# Antibody variants against a Bacillota DUF6881 domain-containing protein

Target sequence: MERNIEYIQLFMEYESDDMPMVYFYEVDVNDDRFALRAIEIFVDRTVKFYNDLYCDVVEVCPIPTVDELNEKVWGEGFYATIISKGKFDEIWNTGIYNESLTAT

Starting antibody Fv, numbered sequentially along each chain: VH: EVQLVQSGAEVKKPGSSVKVSCKASGGTFSSYYISWVRQAPGQGLEWMGAISLKKGIANYAQKFQGRVTITADESTSTAYMELSSLRSEDTAVYYCARQGLTRRYLEYWGQGTLVTVSS VL: NFMLTQPHSVSESPGKTVTISCTRSSGDVRSYNIQWYQQRPGSAPTTVIYENNKRASGVPDRFSGSIDSSSNSASLTISGLKTEDEADYYCQSSFIPRPHLIFGGGTKLTVL

This is the structural model for those sequences.
């Protein structure tokens, strides 16, 4: 049996109107960590969904591990944590995110 | 050691197409993107797009969308960049460079390919 | 989207220290990492600094990178300037999570 799906929540601590504040990734670990689905949360809490990342306008590269992200390989403002599939799916299905936009 | 070797210089007429190759050796597994960057005479560096050698999925800068096609042959570790509908302002040196899948810097660069577009 | 603005040229004497700036037009410079490339005339670029302040393999420790949030800029600092440092220098940032890259306009360093 091979369970190779990882769910990541990623915060960007530095606000930008054009960029997401919170990211969620469903990561296929066995497929070089390419994302299967992604959710982007903006400062106004607008939610964008992506479920076919190489056919969508968003070309998402492979997602670093939580440890790599927390070592700032994408930038100083990123903070990442593992989340459950249930948390990912709740936001995916409802389109609602009411939690903090920052890690602190 | 990683090397990126590009095809030779080309002279093209306006309206034609050019296809530049970039063969990677050393570290030939598909754990990276091959990016394409051009530099017009006396100008700066301009990112055109990239391709994952494993996935064969290309990503393009908006400026080049519709005119550039980036492809790869994993079996020969070779990436290709084809630019169509050439104009004189497409005269430039075209570089390939290796970019890690999760990192955002260009680690190794090819020698460059001069493409001259003239009538 | 944002731009990276560099001075067109800088000059300094051998043995001195020069700083090349890279100003981000919108969004916090700390959001995404800054890389620096050196390009000598007739040659391909080479990486000197990656991820704000890390030196690429073989790059002398007189090259350093830094970020300044108050001016929203990155800097490449070259101490003990040598004539061989005369080159064009480009900063570069990215669009996370996408693989897309963006370069600054470049700075010509003259060593007088």
């Amino acid at each position: 049996m091979e369970r190779n799906i990882e769910y990541i929540q990623l915060f960007m601590e530095y606000e930008s109107d054009d960029m997401p504040m919170v990211y969620f990734y469903e990561v296929d670990v066995n497929d070089d960590r390419f994302a299967l689905r992604a959710i982007e949360i903006f400062v106004d809490r607008t939610v964008k969904f992506y479920n076919d990342l190489y056919c969508d306008v968003v070309e998402v590269c492979p997602i670093p591990t939580v440890d790599e992200l927390n070592e700032k390989v994408w930038g100083e403002g990123f903070y990442a944590t593992i989340i459950s599939k249930g948390k990912f799916d709740e936001i995916w299905n409802t389109g609602i995110y009411n939690e903090s936009l920052t890690a602190t | 050691e990683v090397q990126l070797v590009q095809s030779g210089a080309e002279v093209k007429k306006p309206g034609s197409s050019v296809k530049v190759s970039c063969k990677a050796s050393g570290g030939t597994f598909s754990s990276y993107y091959i990016s394409w960057v051009r530099q017009a005479p006396g100008q700066g560096l301009e990112w055109m797009g990239a391709i994952s050698l494993k996935k064969g999925i290309a990503n393009y800068a908006q400026k080049f969308q519709g005119r550039v096609t980036i492809t790869a042959d994993e079996s020969t570790s070779t990436a290709y960049m084809e630019l169509s509908s050439l104009r004189s302002e497409d005269t430039a040196v075209y570089y390939c460079a290796r970019q890690g899948l999760t990192r955002r810097y260009l680690e190794y660069w090819g020698q460059g390919t001069l493409v001259t577009v003239s009538s | 989207n944002f731009m990276l603005t560099q001075p067109h040229s800088v000059s300094e004497s051998p043995g001195k220290t020069v700083t090349i700036s890279c100003t981000r037009s919108s969004g916090d410079v700390r959001s995404y990492n800054i890389q620096w490339y050196q390009q000598r005339p007739g040659s391909a670029p080479t990486t000197v600094i990656y991820e704000n302040n890390k030196r690429a393999s073989g790059v002398p420790d007189r090259f350093s990178g830094s970020i300044d949030s108050s001016s929203n800029s990155a800097s490449l600092t070259i101490s003990g300037l040598k004539t061989e440092d005369e080159a064009d220098y480009y900063c570069q940032s990215s669009f996370i999570p996408r693989p897309h890259l963006i370069f600054g306009g470049g700075t010509k360093l003259t060593v007088l």

All structures were model-generated, and the binding effects were predicted from them rather than measured.

## The loops around target C61 and W74

The first mutant, heavy R104I + light N33L, roughly retained the predicted affinity of the start, which remained the working design. Heavy I104 lost arginine's contact with target C61. Light L33 traded hydrogen bonds to the backbone of target K72 and V73 for packing against V73, W74 and G75, which may have compensated.

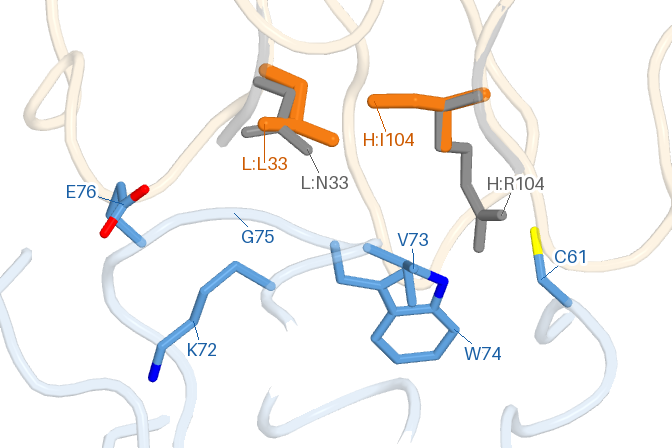
Light N33L and heavy R104I near target C61 and K72–E76, with old side chains gray, new ones orange and target residues blue. The close-ups each come from a single predicted structure, whose polar contacts are dashed; the text follows the consensus of the predictions, so the two can differ.

Heavy Y33R + S52G + T102D with light I96L was predicted to make the binder neither tighter nor looser. Heavy R33 lost the ring's contacts with target C61 and P62, and light L96 kept target W74 but lost F78. Heavy D102, small and polar like threonine, preserved the backbone hydrogen bond to target W74.

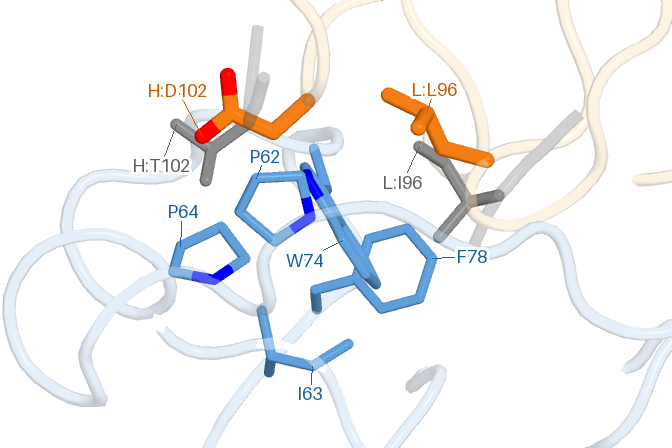
Heavy T102D and light I96L beside target P62–P64, W74 and F78.

The affinity of heavy Y33L with light D28E + R98K + P99L was estimated to be close to that of the working design. Light E28 and K98 conserved their charges and their respective target partners, Y14 and E59. Light L99 still met target C61, while heavy L33 made no lasting contact.

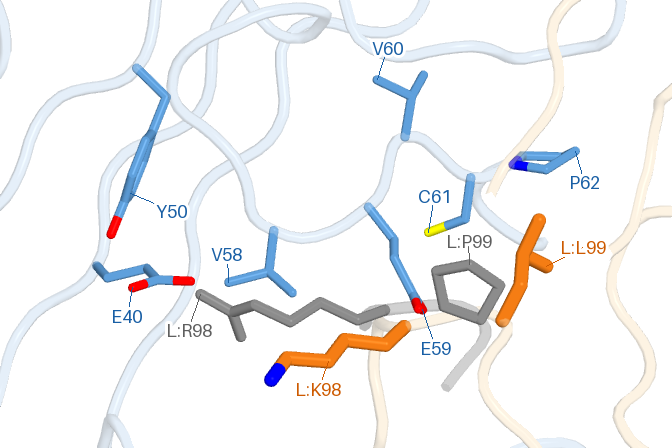
Light R98K + P99L near target E40 and V58–P62.

Heavy K55R + light P97F was predicted to bind far less strongly. Light P97 had nestled against target Y25, V60 and W74, with a backbone hydrogen bond to C61. Phenylalanine may have been too bulky there, but the complex could not be modelled reliably, and neither replacement was tested alone.

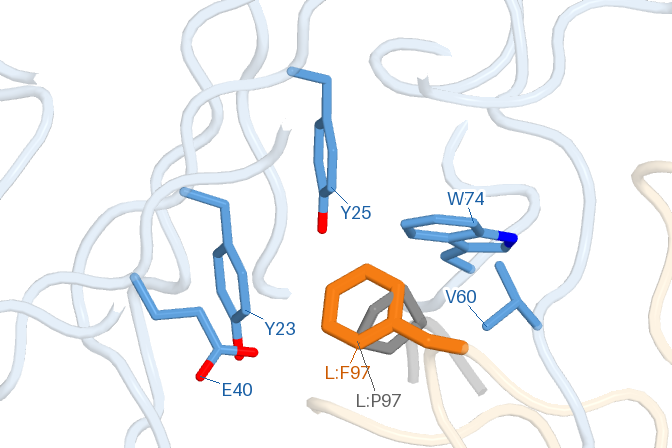
Light P97F among target Y23, Y25, V60 and W74.

For heavy L53P + light R30M, the model indicated improved binding, and this became the working design. Light M30 kept target Y14 and lay against E76 instead of hydrogen-bonding to its backbone. Heavy position 53 made no steady contact before or after. The binder shifted on the target, but the contacts did not clearly explain the gain.

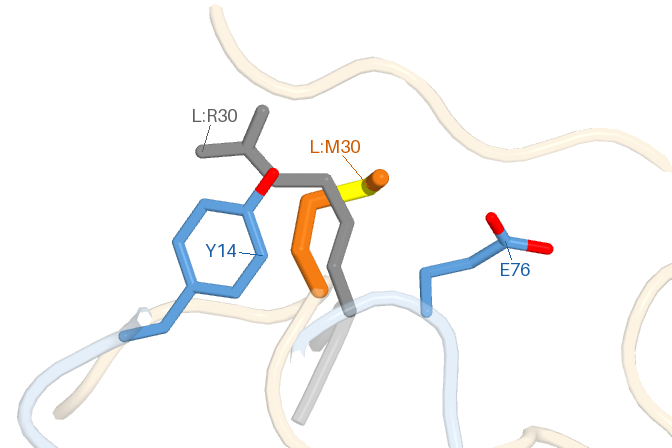
Light R30M beside target Y14 and E76.

Heavy K54R with light M30R + N33S + P97L performed far worse in prediction than the working design, yielding no trustworthy binding geometry. Light P97, which had touched target Y23 and W74, was again replaced by something larger. That suggested a need for its compact ring, although the other replacements could have contributed.

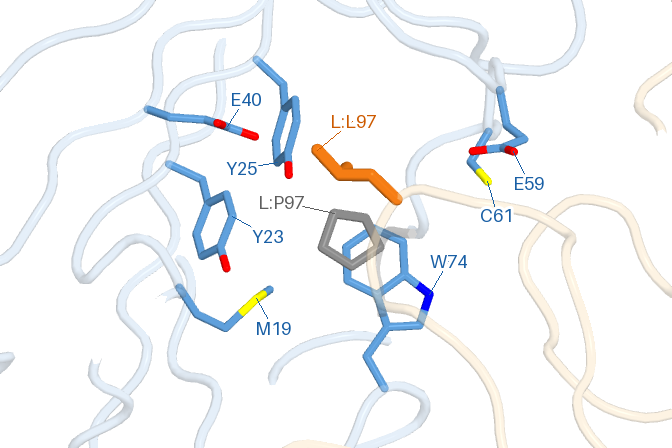
Light P97L near target Y23, Y25, C61 and W74.

Predicted affinity diminished with heavy S52V + light R98M. Heavy V52 gained contact with target F34, but light M98 lost arginine's salt bridge to target E40 and its contact with M19. Leaving that carboxylate without its positive partner plausibly outweighed the added packing.

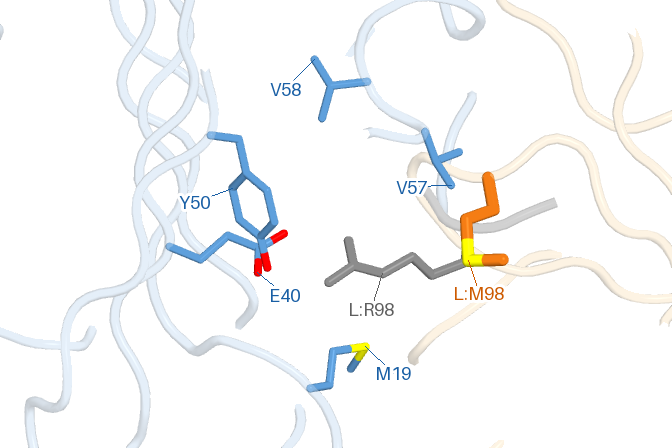
Light R98M near target M19, E40 and V58.

Heavy K54M with light D28R + E51S + I96T was predicted to make a far looser binder. Heavy K54 had paired with target D32, while light D28 had met target Y14 and light I96 had covered target W74 and F78. Losing charge pairing and hydrophobic surface may have mattered, but without a dependable structure the cause stayed unresolved.

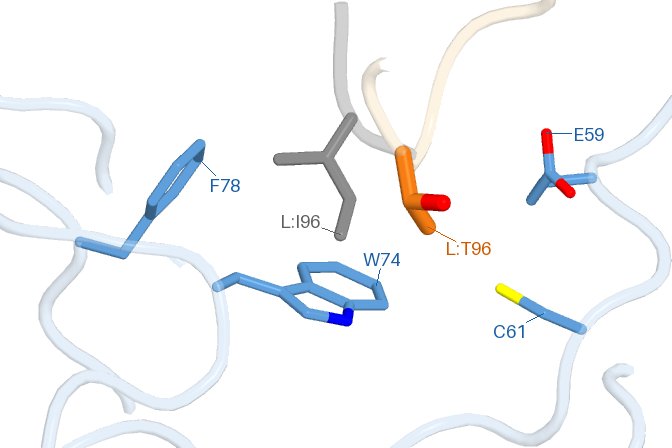
Light I96T beside target W74 and F78.

## The light chain at target Y14 and F78

The affinity of light M30R + Y32F + I96P + P99V was estimated to be higher, and all four replacements entered the working design. The restored light R30 lay against target Y14 and formed backbone hydrogen bonds with E76 and G77. Light F32 settled against target M19 and F78, nonpolar residues that tyrosine had only grazed. Light P96 kept target W74 but lost F78, and light V99 reached target E59 and C61. No single replacement could be credited.

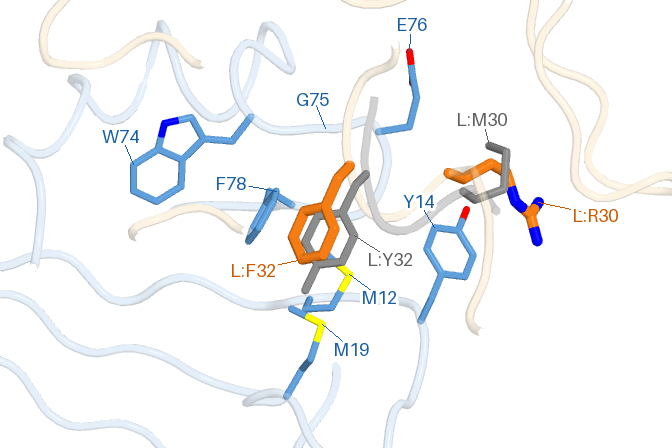
Light M30R + Y32F near target Y14, M19, E76 and F78.

## Aromatic contacts at target Y54 and M19

Heavy I57F + R104P was predicted to bind more strongly and was carried forward. The broader heavy F57 kept target Y54 and also reached E59. Heavy P104 gave up target C61, while neighbouring heavy R103 gained a salt bridge to target E68. Either aromatic packing or a reshaped loop could have helped.

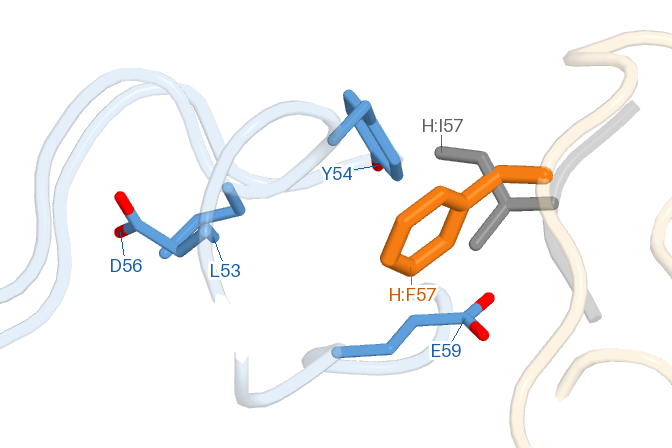
Heavy I57F beside target Y54 and E59.

For heavy A58T + light F95Y, the model indicated essentially unaltered binding, so the working design stood. Heavy T58 only brushed target D56–V58. Either ring at light position 95 rested on target M19, suggesting that the hydroxyl added little.

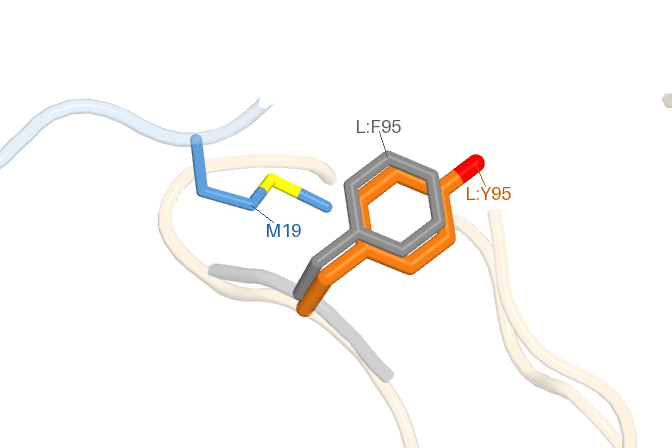
Light F95Y beside target M19.

## Heavy CDR3 along target P62–P64

Heavy T102L + light N33Q performed far worse in prediction than the working design. Heavy L102 lost target I63 and the backbone hydrogen bond to W74. The longer light Q33 lost asparagine's hydrogen bonds to the backbone of target K72–W74, so both replacements may have loosened the hold on this loop.

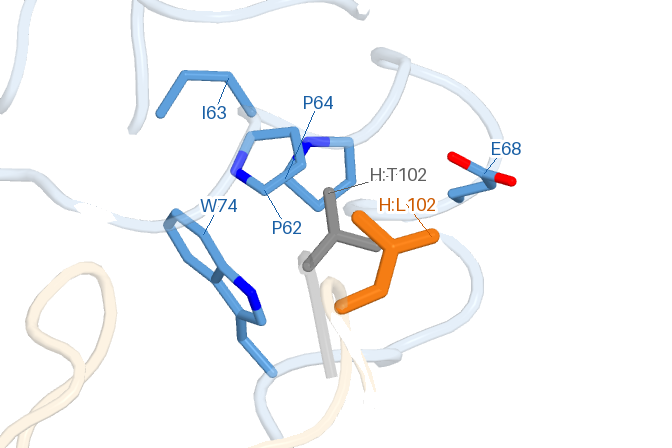
Heavy T102L near target P62–P64, E68 and W74.

Predicted affinity diminished sharply with heavy T102L + light R30I. Light I30 lost target Y14 and the backbone bond to G77. Heavy L102 kept its bond to target W74 this time, but both leucine mutants lost target I63 and the bridge from heavy R103 to target E68, hinting that leucine fitted poorly.

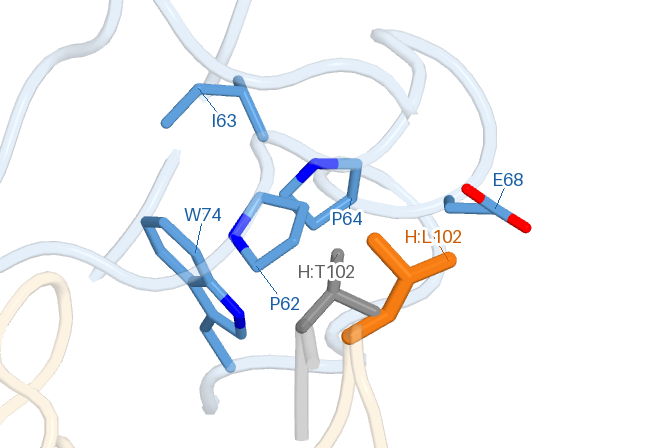
Heavy T102L alongside target P62–P64, E68 and W74.

## The heavy chain at target D31 and E59

Heavy Y33F + K55H was predicted to make a looser binder. Without the hydroxyl, heavy F33 lost its hydrogen bond to target E59. Heavy H55 exchanged a salt bridge to target D31 for a hydrogen bond and lost Y54. Earlier replacements of heavy Y33 had been tolerated, though before its hydrogen bond appeared, so either loss could have mattered.

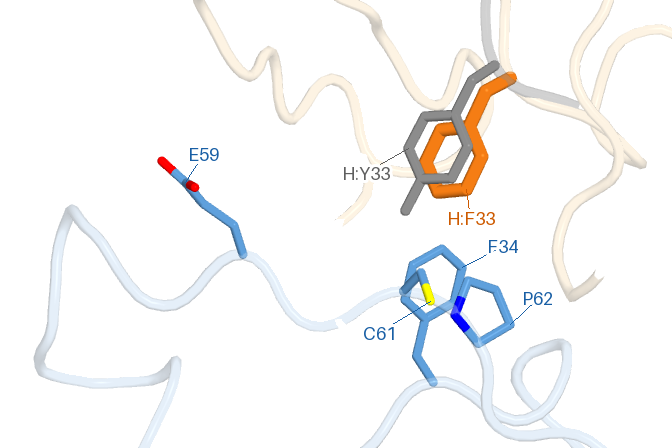
Heavy Y33F near target E59, C61 and P62.

The affinity of heavy K55D + F57V was estimated to be far lower than that of the working design. Heavy D55 lost the salt bridge to target D31, and the smaller heavy V57 kept target Y54 but not E59. A negative charge presumably suited this acidic patch poorly.

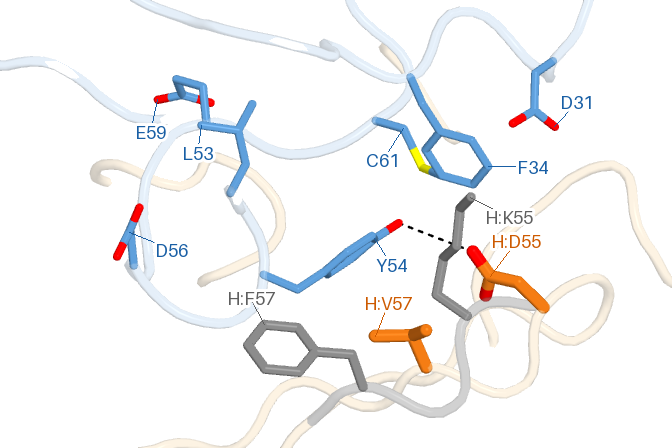
Heavy K55D + F57V near target D31, F34, Y54 and E59.

## The light chain along target K72–G77

Light R30K + E51F was predicted to bind far less strongly. Light K30 kept the positive charge but lost target Y14 and the backbone bond to G77, while light F51 pressed against target V73. Lysine may have covered the tyrosine less well than arginine or methionine, or the new ring may have disturbed nearby light N33, which lost its backbone bond to target W74.

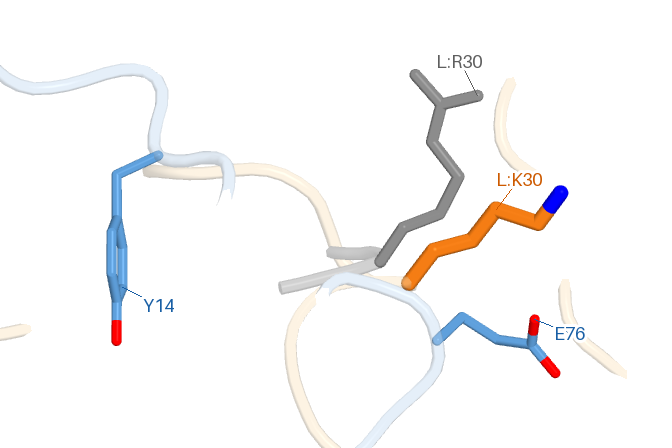
Light R30K beside target Y14 and E76.

For heavy K54R + light N33Y, the model indicated impaired binding. Heavy R54 preserved the salt bridges to target D31 and D32. Light Y33 leaned on target W74 and G75 but remained hydrogen-bonded only to K72, and light R30 lost its backbone bonds to target E76 and G77. The ring may have displaced the loop in a way the smaller leucine had not.

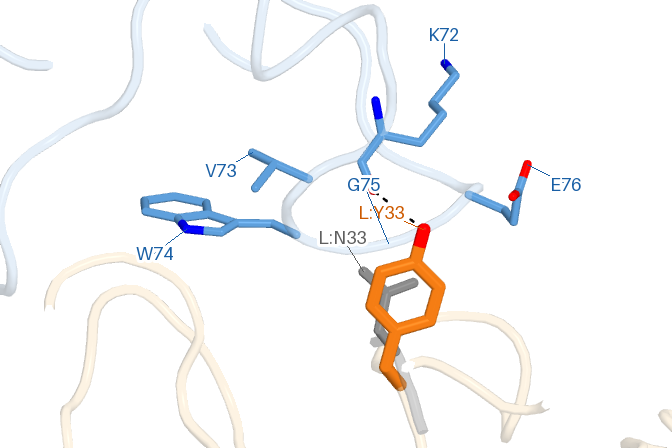
Light N33Y along target K72–E76.

## The whole interface

The best design overall carried heavy L53P + I57F + R104P and light Y32F + I96P + P99V. Its interface was modelled with confidence, and its predicted binding was far better than that of the start.

Final sequences: VH: EVQLVQSGAEVKKPGSSVKVSCKASGGTFSSYYISWVRQAPGQGLEWMGAISPKKGFANYAQKFQGRVTITADESTSTAYMELSSLRSEDTAVYYCARQGLTRPYLEYWGQGTLVTVSS VL: NFMLTQPHSVSESPGKTVTISCTRSSGDVRSFNIQWYQQRPGSAPTTVIYENNKRASGVPDRFSGSIDSSSNSASLTISGLKTEDEADYYCQSSFPPRVHLIFGGGTKLTVL

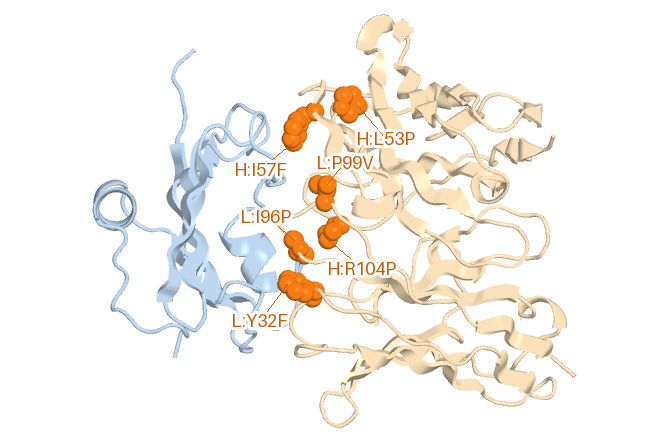
The final complex, with the target pale blue, the binder pale orange and side chains that differ from the start as orange spheres.

The predictions favored compact residues around target W74: proline at light 97, a small polar side chain at heavy 102, and asparagine at light 33 to bond with the target backbone, although leucine was tolerated there early on. They favored positive charges at heavy 54 and 55, heavy 103 and light 98, facing target D31 and D32, E68 and E40 respectively. Phenylalanine suited heavy 57 and light 32, against target Y54 and F78, while arginine or methionine at light 30 covered target Y14.

The changes to avoid, inferred from mutants that all combined several replacements, were larger residues at light 97, leucine at heavy 102, glutamine or tyrosine at light 33, isoleucine or lysine at light 30, and removal or reversal of the charges facing the target's acidic residues.